# Side-chain swaps in an antibody against a MmcQ/YjbR family protein

The target is a MmcQ/YjbR family DNA-binding protein from Pelagibacterium.

Target sequence: MDFDDVFAVASKFPGVVRSTSYGTPSIKLGTKFLLREREPGILALQRPSIDERDMLIEADPGLFFITDHYRDYPYVLVRMDRLTPEHFRALFETIWREKATKSQISAYDR

Starting antibody Fv, with its heavy chain (HC) and light chain (LC) each numbered sequentially: VH: QVQLQQSGPRLVRPSQTLSLTCAISGDFDSSKPNMFSWIRQSPSRGLEWLGRTFFGIIVKNDYAVSVKSRITVNPDTSRNQFTLQLNSVTPEDTALYYCARLYWKNRRSYIQYWGQGTLVTVSS VL: QSALTQPASVSGSPGQSITISCTGTSSDFADGESVTWYQQHPDKAPKVLLYYVNKRASGVSSRFSGSKSGNTASLTISGLQAEDQADYHCSSFTTSKQYVFGGGTKLTVL

Predicted starting complex, target first:
């Protein structure tokens, strides 16, 4: 996937907006940061917890990784060239549901 | 607390497929990543881990080297269950089979909750 | 063949302390801290006593303690009681993503 593909999937979720964060393309839920293309082809994606992030890396270290910078932060780095739209949607839905309002969730579940 | 309930046939003939189901209930959120396993126990081999599967993420399972050519574990999040299929069984596959949930924290895991066990006999 | 080596049997009298060893290779102990000890009574499923080398599971007596030095983990049972008579299994997670078990130790309380 490229970032346009990432936004095409994420834009299906209520309240999602495209932005710029730290000089790179990003996606937010309103003002809440969710993800950015930290480097070309590398997505930095917020996760519910450090333990959940570490489980993703355990499950597929070829797709998911971190640098020492993220050790104590609930973020995972994702290789966008190995990521499918279906897989991204599942990952995004998890963090979107954690931060969405009840009204946004109801609109999506309709 | 998570509860694990096993079901499936207790007698399987040589060369057939052993198939077991583990139903998951209690305090469990199938939309979040979770890890489950199958383990077996026999007098001759003791405890043997067979494989693990993941709920809530799209990844390949991990299987024990000894059985990886014959084993499939299938998660089914819609039914809160996972299955074991072991192909081409021999009498050496006779064992007490457990399903289990793995605990995961700080990049470490262990087999935390065990099902009741199902004795499967492979005999002609 | 077990990946981890335990003594086949150990015995002790009530009130004594006993130690059960669990030895493997460096590759058997990924990150050195994924050692688990299980107690198994006849016709019962294994029950977790200790995880992460020395952490007691909920409801486990402080009479059970664990340690690891190099490639040998140890379970110590102090103040031995009749109900401690059981099989004891160690396990670890390897560098090749395998969960491995010791051959088990039968504890006899005299």
């Amino acid at each position: 996937m490229d970032f346009d593909d990432v936004f095409a999937v994420a834009s299906k979720f209520p309240g999602v907006v495209r932005s710029t964060s730290y000089g790179t393309p990003s996606i937010k839920l309103g003002t809440k940061f969710l993800l950015r293309e930290r480097e070309p082809g590398i997505l930095a994606l917020q996760r519910p917890s450090i333990d959940e992030r570490d489980m993703l890396i355990e499950a597929d270290p070829g797709l998911f990784f971190i640098t020492d910078h993220y050790r104590d932060y609930p973020y995972v780095l994702v290789r966008m060239d190995r990521l499918t739209p279906e897989h991204f949607r599942a990952l995004f839905e998890t963090i979107w549901r954690e931060k969405a309002t009840k009204s946004q969730i109801s609109a999506y579940d309709r | 607390q998570v509860q694990l309930q096993q079901s499936g046939p207790r007698l399987v003939r040589p060369s057939q497929t052993l198939s077991l189901t583990c139903a998951i209930s209690g305090d469990f959120d199938s939309s979040k990543p979770n890890m489950f396993s199958w383990i077996r126990q026999s007098p001759s081999r003791g405890l043997e881990w067979l494989g693990r599967t993941f709920f809530g993420i799209i990844v390949k399972n991990d299987y024990a080297v000894s059985v990886k050519s014959r084993i499939t574990v299938n998660p089914d999040t819609s039914r809160n269950q996972f299955t074991l299929q072991l192909n081409s069984v021999t009498p050496e596959d006779t064992a007490l089979y457990y399903c289990a949930r793995l605990y995961w924290k700080n990049r470490r895991s262990y087999i935390q909750y065990w099902g009741q066990g199902t004795l499967v006999t492979v005999s002609s | 063949q077990s990946a981890l080596t335990q003594p086949a049997s150990v015995s002790g009298s009530p009130g004594q302390s006993i130690t059960i060893s669990c030895t493997g290779t460096s590759s058997d102990f990924a990150d050195g801290e994924s050692v688990t000890w299980y107690q198994q009574h006849p016709d019962k499923a294994p029950k977790v006593l200790l995880y992460y080398v020395n952490k007691r599971a909920s409801g486990v007596s402080s009479r059970f303690s664990g340690s690891k030095s190099g490639n040998t983990a140890s379970l110590t049972i102090s103040g031995l009681q009749a109900e401690d008579q059981a099989d004891y299994h160690c396990s670890s997670f390897t560098t090749s993503k395998q969960y491995v078990f010791g051959g088990g130790t039968k504890l006899t309380v005299l």

All structures and changes in binding described here come from computation, not experiment.

## HC Arg107Lys

Does it matter which positive residue sits at this spot in CDR-H3?

Predicted binding is essentially unchanged, and the starting design remains the reference, the best design so far. Arginine forms a salt bridge with target Asp54 but lies near the like-charged target Arg53. Lysine still rests against Asp54 while shedding both the bridge and the repulsion, which may cancel out.

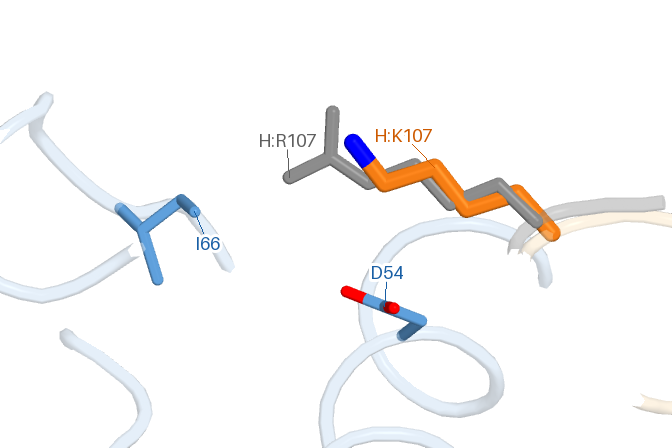
HC Arg107Lys with target Asp54 and Ile66, showing the old side chain in gray, the new one in orange and target residues in blue. Dashes in these pictures mark polar contacts in a single prediction; the text follows the consensus of the predictions, so the two can differ.

## HC Ile58Thr

What happens when this CDR-H2 isoleucine becomes a polar threonine?

The variant is predicted to bind about as tightly as the reference and is not kept. Both side chains lie against target His87, and the added backbone hydrogen bond to that residue brings no evident advantage.

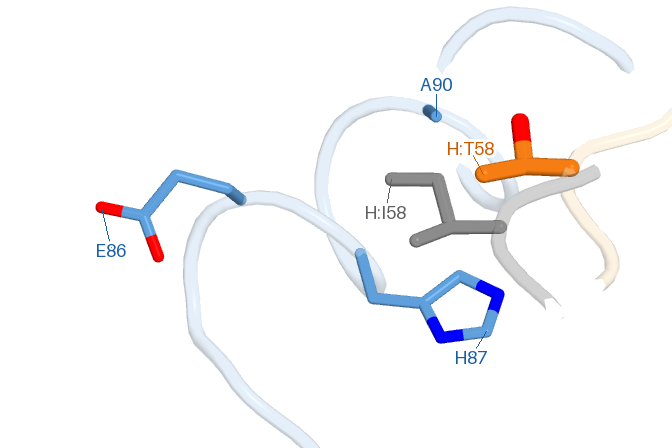
HC Ile58Thr beside target Glu86, His87 and Ala90.

## HC Ile57Val + Arg107Lys

How does the lysine swap fare alongside a shorter side chain in CDR-H2?

The pair gives a better predicted binder and becomes the reference. HC Val57 keeps isoleucine's contact with target Leu56 and also reaches target Leu91, while HC Lys107 behaves as before. HC Ile58 now meets target Glu86, and LC Lys97 gains packing against target Glu58 and a hydrogen bond to the backbone of target Ala59. Since lysine alone was neutral, valine probably matters, perhaps because a smaller residue fits more easily.

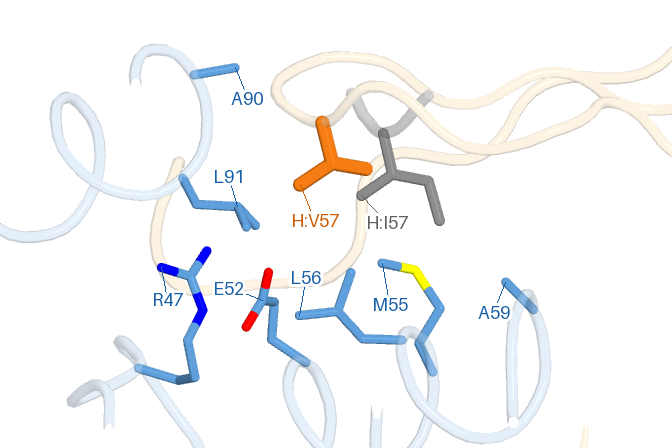
HC Ile57Val among target residues including Met55, Leu56, Ala90 and Leu91.

## HC Asn106Gly

Can this CDR-H3 position do without a side chain?

Predicted binding is greatly reduced, so asparagine stays. Glycine preserves the backbone hydrogen bond to target Asp51, but other contacts disappear: HC Ser31 with target Ser49, HC Pro33 with target Asp51, and HC Lys107 with target Asp54. A new salt bridge from HC Arg108 to target Glu58 does not compensate. Glycine's flexibility may unsettle the loop.

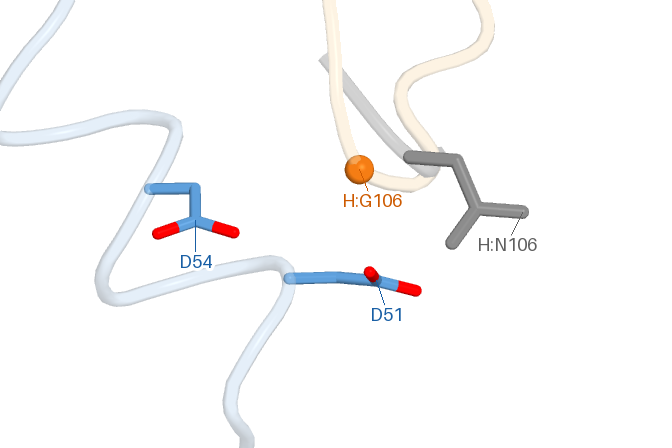
HC Asn106Gly near target Asp51 and Asp54.

## HC Arg52His + Trp104Arg

What follows from placing histidine in CDR-H2 and arginine in CDR-H3?

This variant is predicted to bind far more weakly and is dropped. In the reference, HC Arg52 forms a salt bridge with target Glu58. HC Trp104 spans target Asp51, Asp54, Met55 and Glu58 and hydrogen-bonds to the Asp51 backbone. The variant cannot be placed reliably on the target, so its contacts are unknown, and neither swap can be blamed alone.

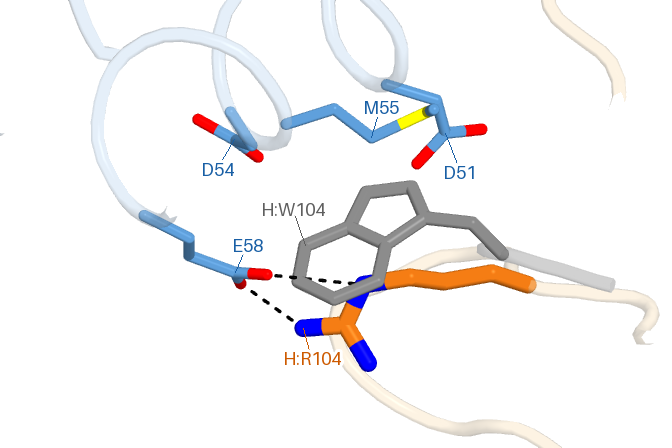
HC Trp104Arg with target Asp51, Asp54, Met55 and Glu58.

## HC Pro33Leu

How does leucine compare with proline in CDR-H1?

Predicted binding is improved, making this the new reference. Proline touches target Asp51, Glu52 and Met55, whereas leucine settles on target Met55 and Leu56, plausibly a better match for a hydrocarbon side chain.

The antibody also shifts. HC Arg52 and Phe54 gain packing against target Glu58, and the backbone hydrogen bond of HC Ser31 moves from target Ser49 to Thr94. HC Met35 leaves target Met55, and HC Val57 leaves target Leu56.

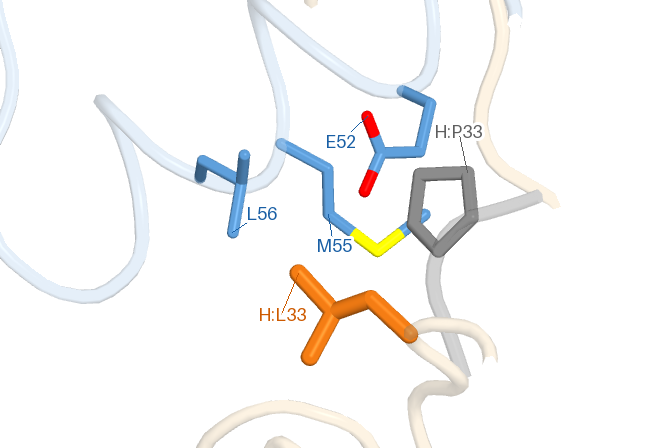
HC Pro33Leu with target Glu52, Met55 and Leu56, the old binder superimposed on the new pose.

## HC Trp104Val + Lys105Ser

What is the effect of shrinking these CDR-H3 neighbours together?

The result is a much poorer predicted binder, and the reference stands. Valine reaches target Asp54 and Met55 but lacks tryptophan's contacts with target Asp51 and Glu58, including the hydrogen bond. Serine only grazes Asp51, where lysine rested, and HC Phe54 loses target Met55. Thinner coverage of this helix is a likely cause, though this variant cannot separate the swaps.

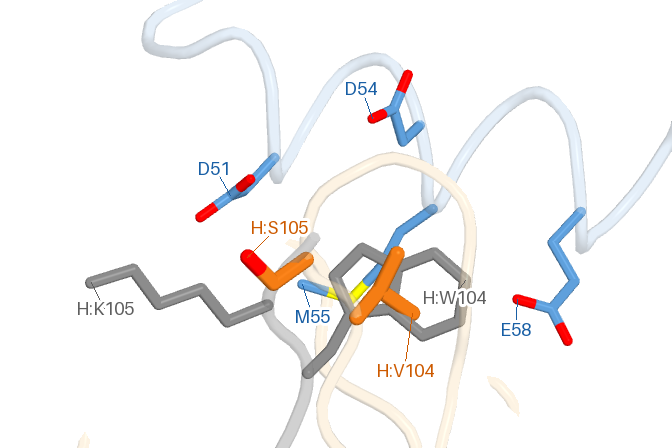
HC Trp104Val + Lys105Ser facing target Asp51, Asp54, Met55 and Glu58.

## HC Phe54Asp

What if an aromatic ring in CDR-H2 gives way to a small acid?

The variant is predicted to bind more weakly and is set aside. Phenylalanine covers target Met55, Glu58 and Ala59, while aspartate finds no lasting partner. Despite some new contacts nearby, HC Arg52 loses its packing and salt bridge with target Glu58. Both the missing nonpolar surface and a negative charge near an acidic helix could contribute.

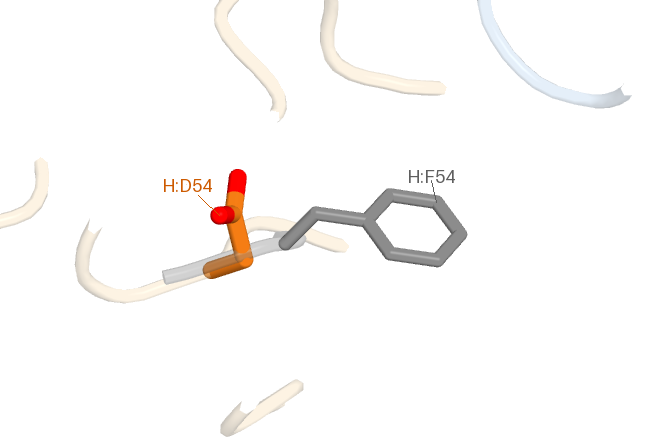
HC Phe54Asp, with the old binder overlaid on the new pose and no target residue near enough to draw.

## HC Tyr103Asp + Asn106Gly

How does the glycine swap behave with an aspartate added to the same loop?

Predicted binding is sharply reduced, and neither swap is kept. HC position 103 has no stable target contact before or after. HC Gly106 merely brushes target Asp51 and Asp54, without asparagine's backbone hydrogen bond. Target Asp51 also loses its hydrogen bond from HC Trp104 and its contact with HC Lys105. This again suggests a disturbed loop, with aspartate's share unknown.

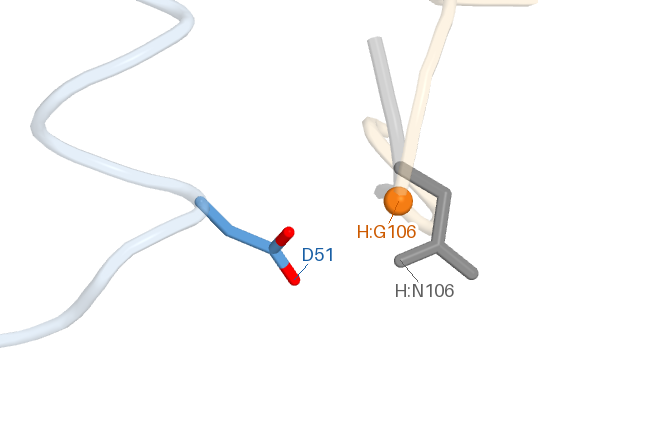
HC Asn106Gly next to target Asp51.

## HC Ser31Gln + Asn106His

Do larger polar residues in CDR-H1 and CDR-H3 make a difference?

Predicted binding stays about level, so the reference is retained. Both positions keep their backbone hydrogen bonds, HC Gln31 to target Thr94 and HC His106 to target Asp51. Glutamine adds a hydrogen bond to target Arg97, with no net benefit for the pair.

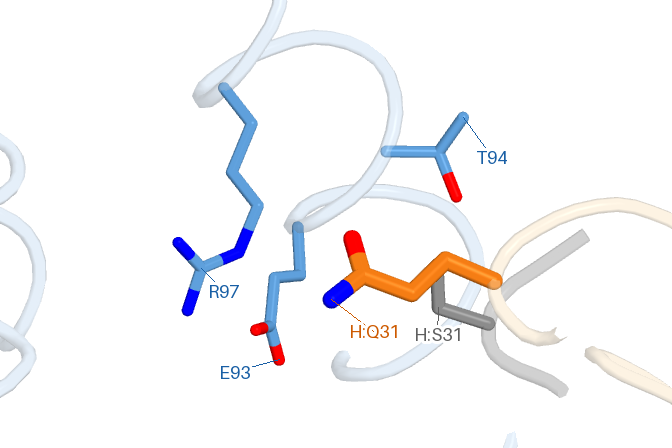
HC Ser31Gln alongside target Glu93, Thr94 and Arg97.

## HC Phe54Arg + Lys105Gly

What comes of adding a positive charge to CDR-H2 while removing one from CDR-H3?

This is a poorer predicted binder and is not carried forward. Arginine keeps the ring's contact with target Met55 and forms a salt bridge with target Glu58, but gives up target Ala59. Glycine hardly reaches target Asp51, lysine's partner. The antibody shifts, parting HC Leu33 from target Leu56 and HC Ser31 from target Thr94. Either swap could be responsible.

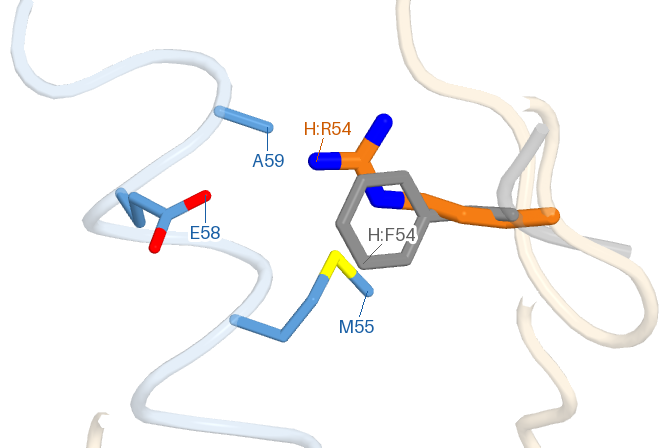
HC Phe54Arg with target Met55, Glu58 and Ala59, the old binder aligned to the new pose.

## HC Lys60Asn + Asn106Tyr

How does asparagine in CDR-H2 combine with tyrosine in CDR-H3?

Predicted binding is reduced, leaving the reference in place. HC Lys60 lies against target Ala59 and hydrogen-bonds to its backbone, whereas the shorter asparagine makes no persistent contact. HC Val57 trades target Ala90 and Leu91 for Leu56, and HC Phe54 loses target Glu58. Tyrosine preserves the backbone bond to target Asp51, so the losses seem centred on CDR-H2, although neither swap is tested alone.

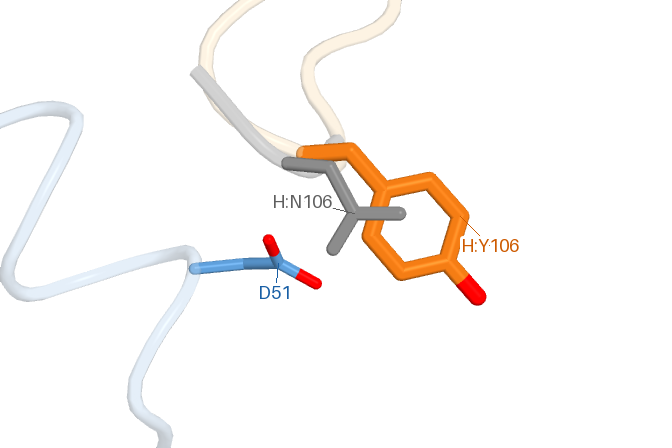
HC Asn106Tyr beside target Asp51.

## HC Phe54Ile

Can a branched hydrocarbon stand in for the CDR-H2 ring?

The variant is a comparable predicted binder, and the reference keeps phenylalanine. Isoleucine holds target Met55 and Ala59, though not Glu58, and nearby contacts rearrange. Set beside the aspartate and arginine variants, this suggests that nonpolar packing matters more here than aromaticity.

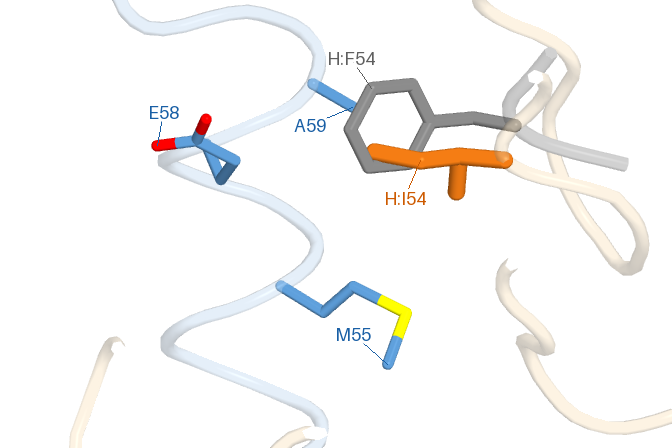
HC Phe54Ile opposite target Met55, Glu58 and Ala59.

## HC Phe55Ile

What does the same swap do one residue further along?

This variant is predicted to bind more tightly and becomes the reference. Neither side chain touches the target consistently, so the contacts do not explain the gain. An effect on the shape of CDR-H2 is one possibility.

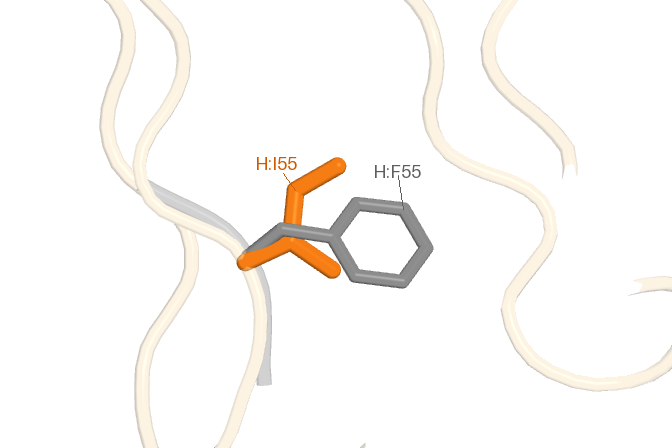
HC Phe55Ile, with no target residue within drawing distance.

## HC Val57Asp

How does this CDR-H2 site respond to a negative charge?

Predicted binding is roughly unchanged, and valine stays. Aspartate keeps valine's contacts with target Ala90 and Leu91, adding a salt bridge to target Arg47 and a hydrogen bond to target Thr94. However, it sits near the like-charged target Glu52, and HC Ile58 loses target His87. The gains and costs appear to balance.

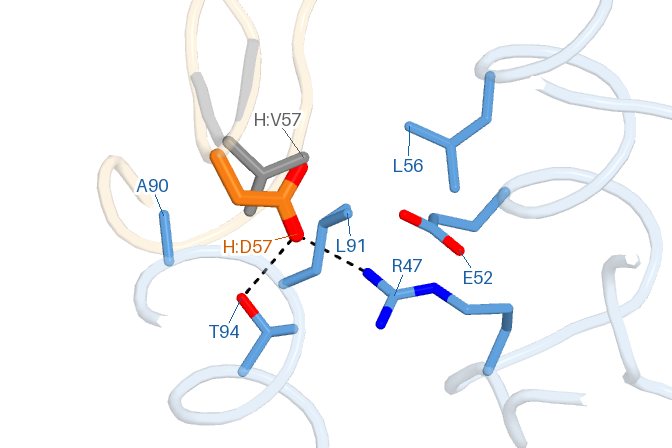
HC Val57Asp amid target Arg47, Glu52, Leu56, Ala90, Leu91 and Thr94.

## HC Lys105Ser

What does this CDR-H3 serine do when HC Trp104 is left in place?

Predicted binding is much the same, and the reference does not change. Serine replaces lysine's packing against target Asp51 with a hydrogen bond. The large loss with HC Trp104Val + Lys105Ser therefore probably stems mainly from removing tryptophan.

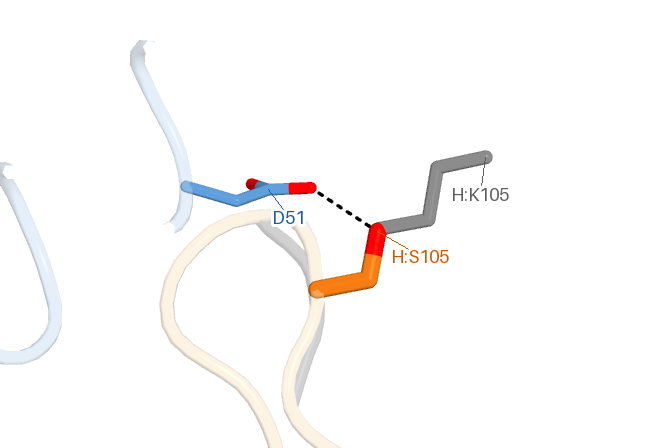
HC Lys105Ser with target Asp51.

## What the predictions favor

The best design overall carries HC Pro33Leu + Phe55Ile + Ile57Val + Arg107Lys. It is predicted to bind far more tightly than the start, and its interface is modelled with confidence.

Its sequence: VH: QVQLQQSGPRLVRPSQTLSLTCAISGDFDSSKLNMFSWIRQSPSRGLEWLGRTFIGVIVKNDYAVSVKSRITVNPDTSRNQFTLQLNSVTPEDTALYYCARLYWKNKRSYIQYWGQGTLVTVSS VL: QSALTQPASVSGSPGQSITISCTGTSSDFADGESVTWYQQHPDKAPKVLLYYVNKRASGVSSRFSGSKSGNTASLTISGLQAEDQADYHCSSFTTSKQYVFGGGTKLTVL

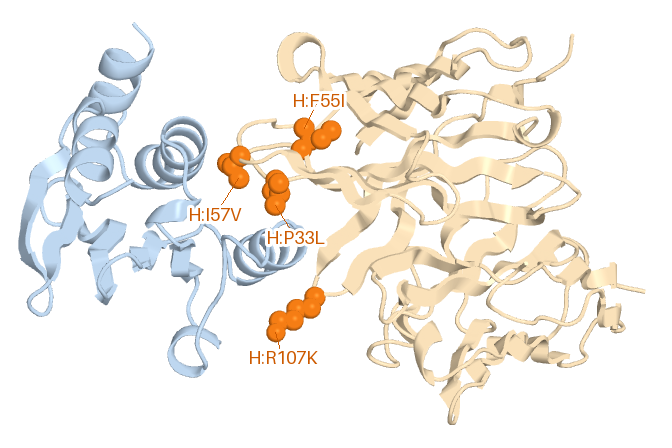
The whole final complex, with the target pale blue, the binder pale orange and side chains that differ from the start as orange spheres.

The heavy chain carries the modelled interface, chiefly along the target helix from Asp51 to Ala59. The predictions favor a broad tryptophan at HC 104, leucine at HC 33 against target Met55 and Leu56, and phenylalanine or isoleucine at HC 54. They also support keeping HC Arg52 for target Glu58 and HC Lys60 for target Ala59, though each is changed only in a pair.

Toward target His87, Ala90 and Leu91, a compact valine or aspartate suits HC 57, and isoleucine or threonine suits HC 58. Isoleucine is preferred to phenylalanine at HC 55 despite making no steady contact. HC 105 accepts lysine or serine, and HC 107 lysine or arginine.

The predictions disfavor glycine at HC 106, aspartate at HC 54 and, on evidence from paired swaps, arginine at HC 54 or the loss of HC Trp104. Overall, they favor nonpolar coverage around target Met55 and a CDR-H3 that holds target Asp51 over simply adding hydrogen bonds or salt bridges.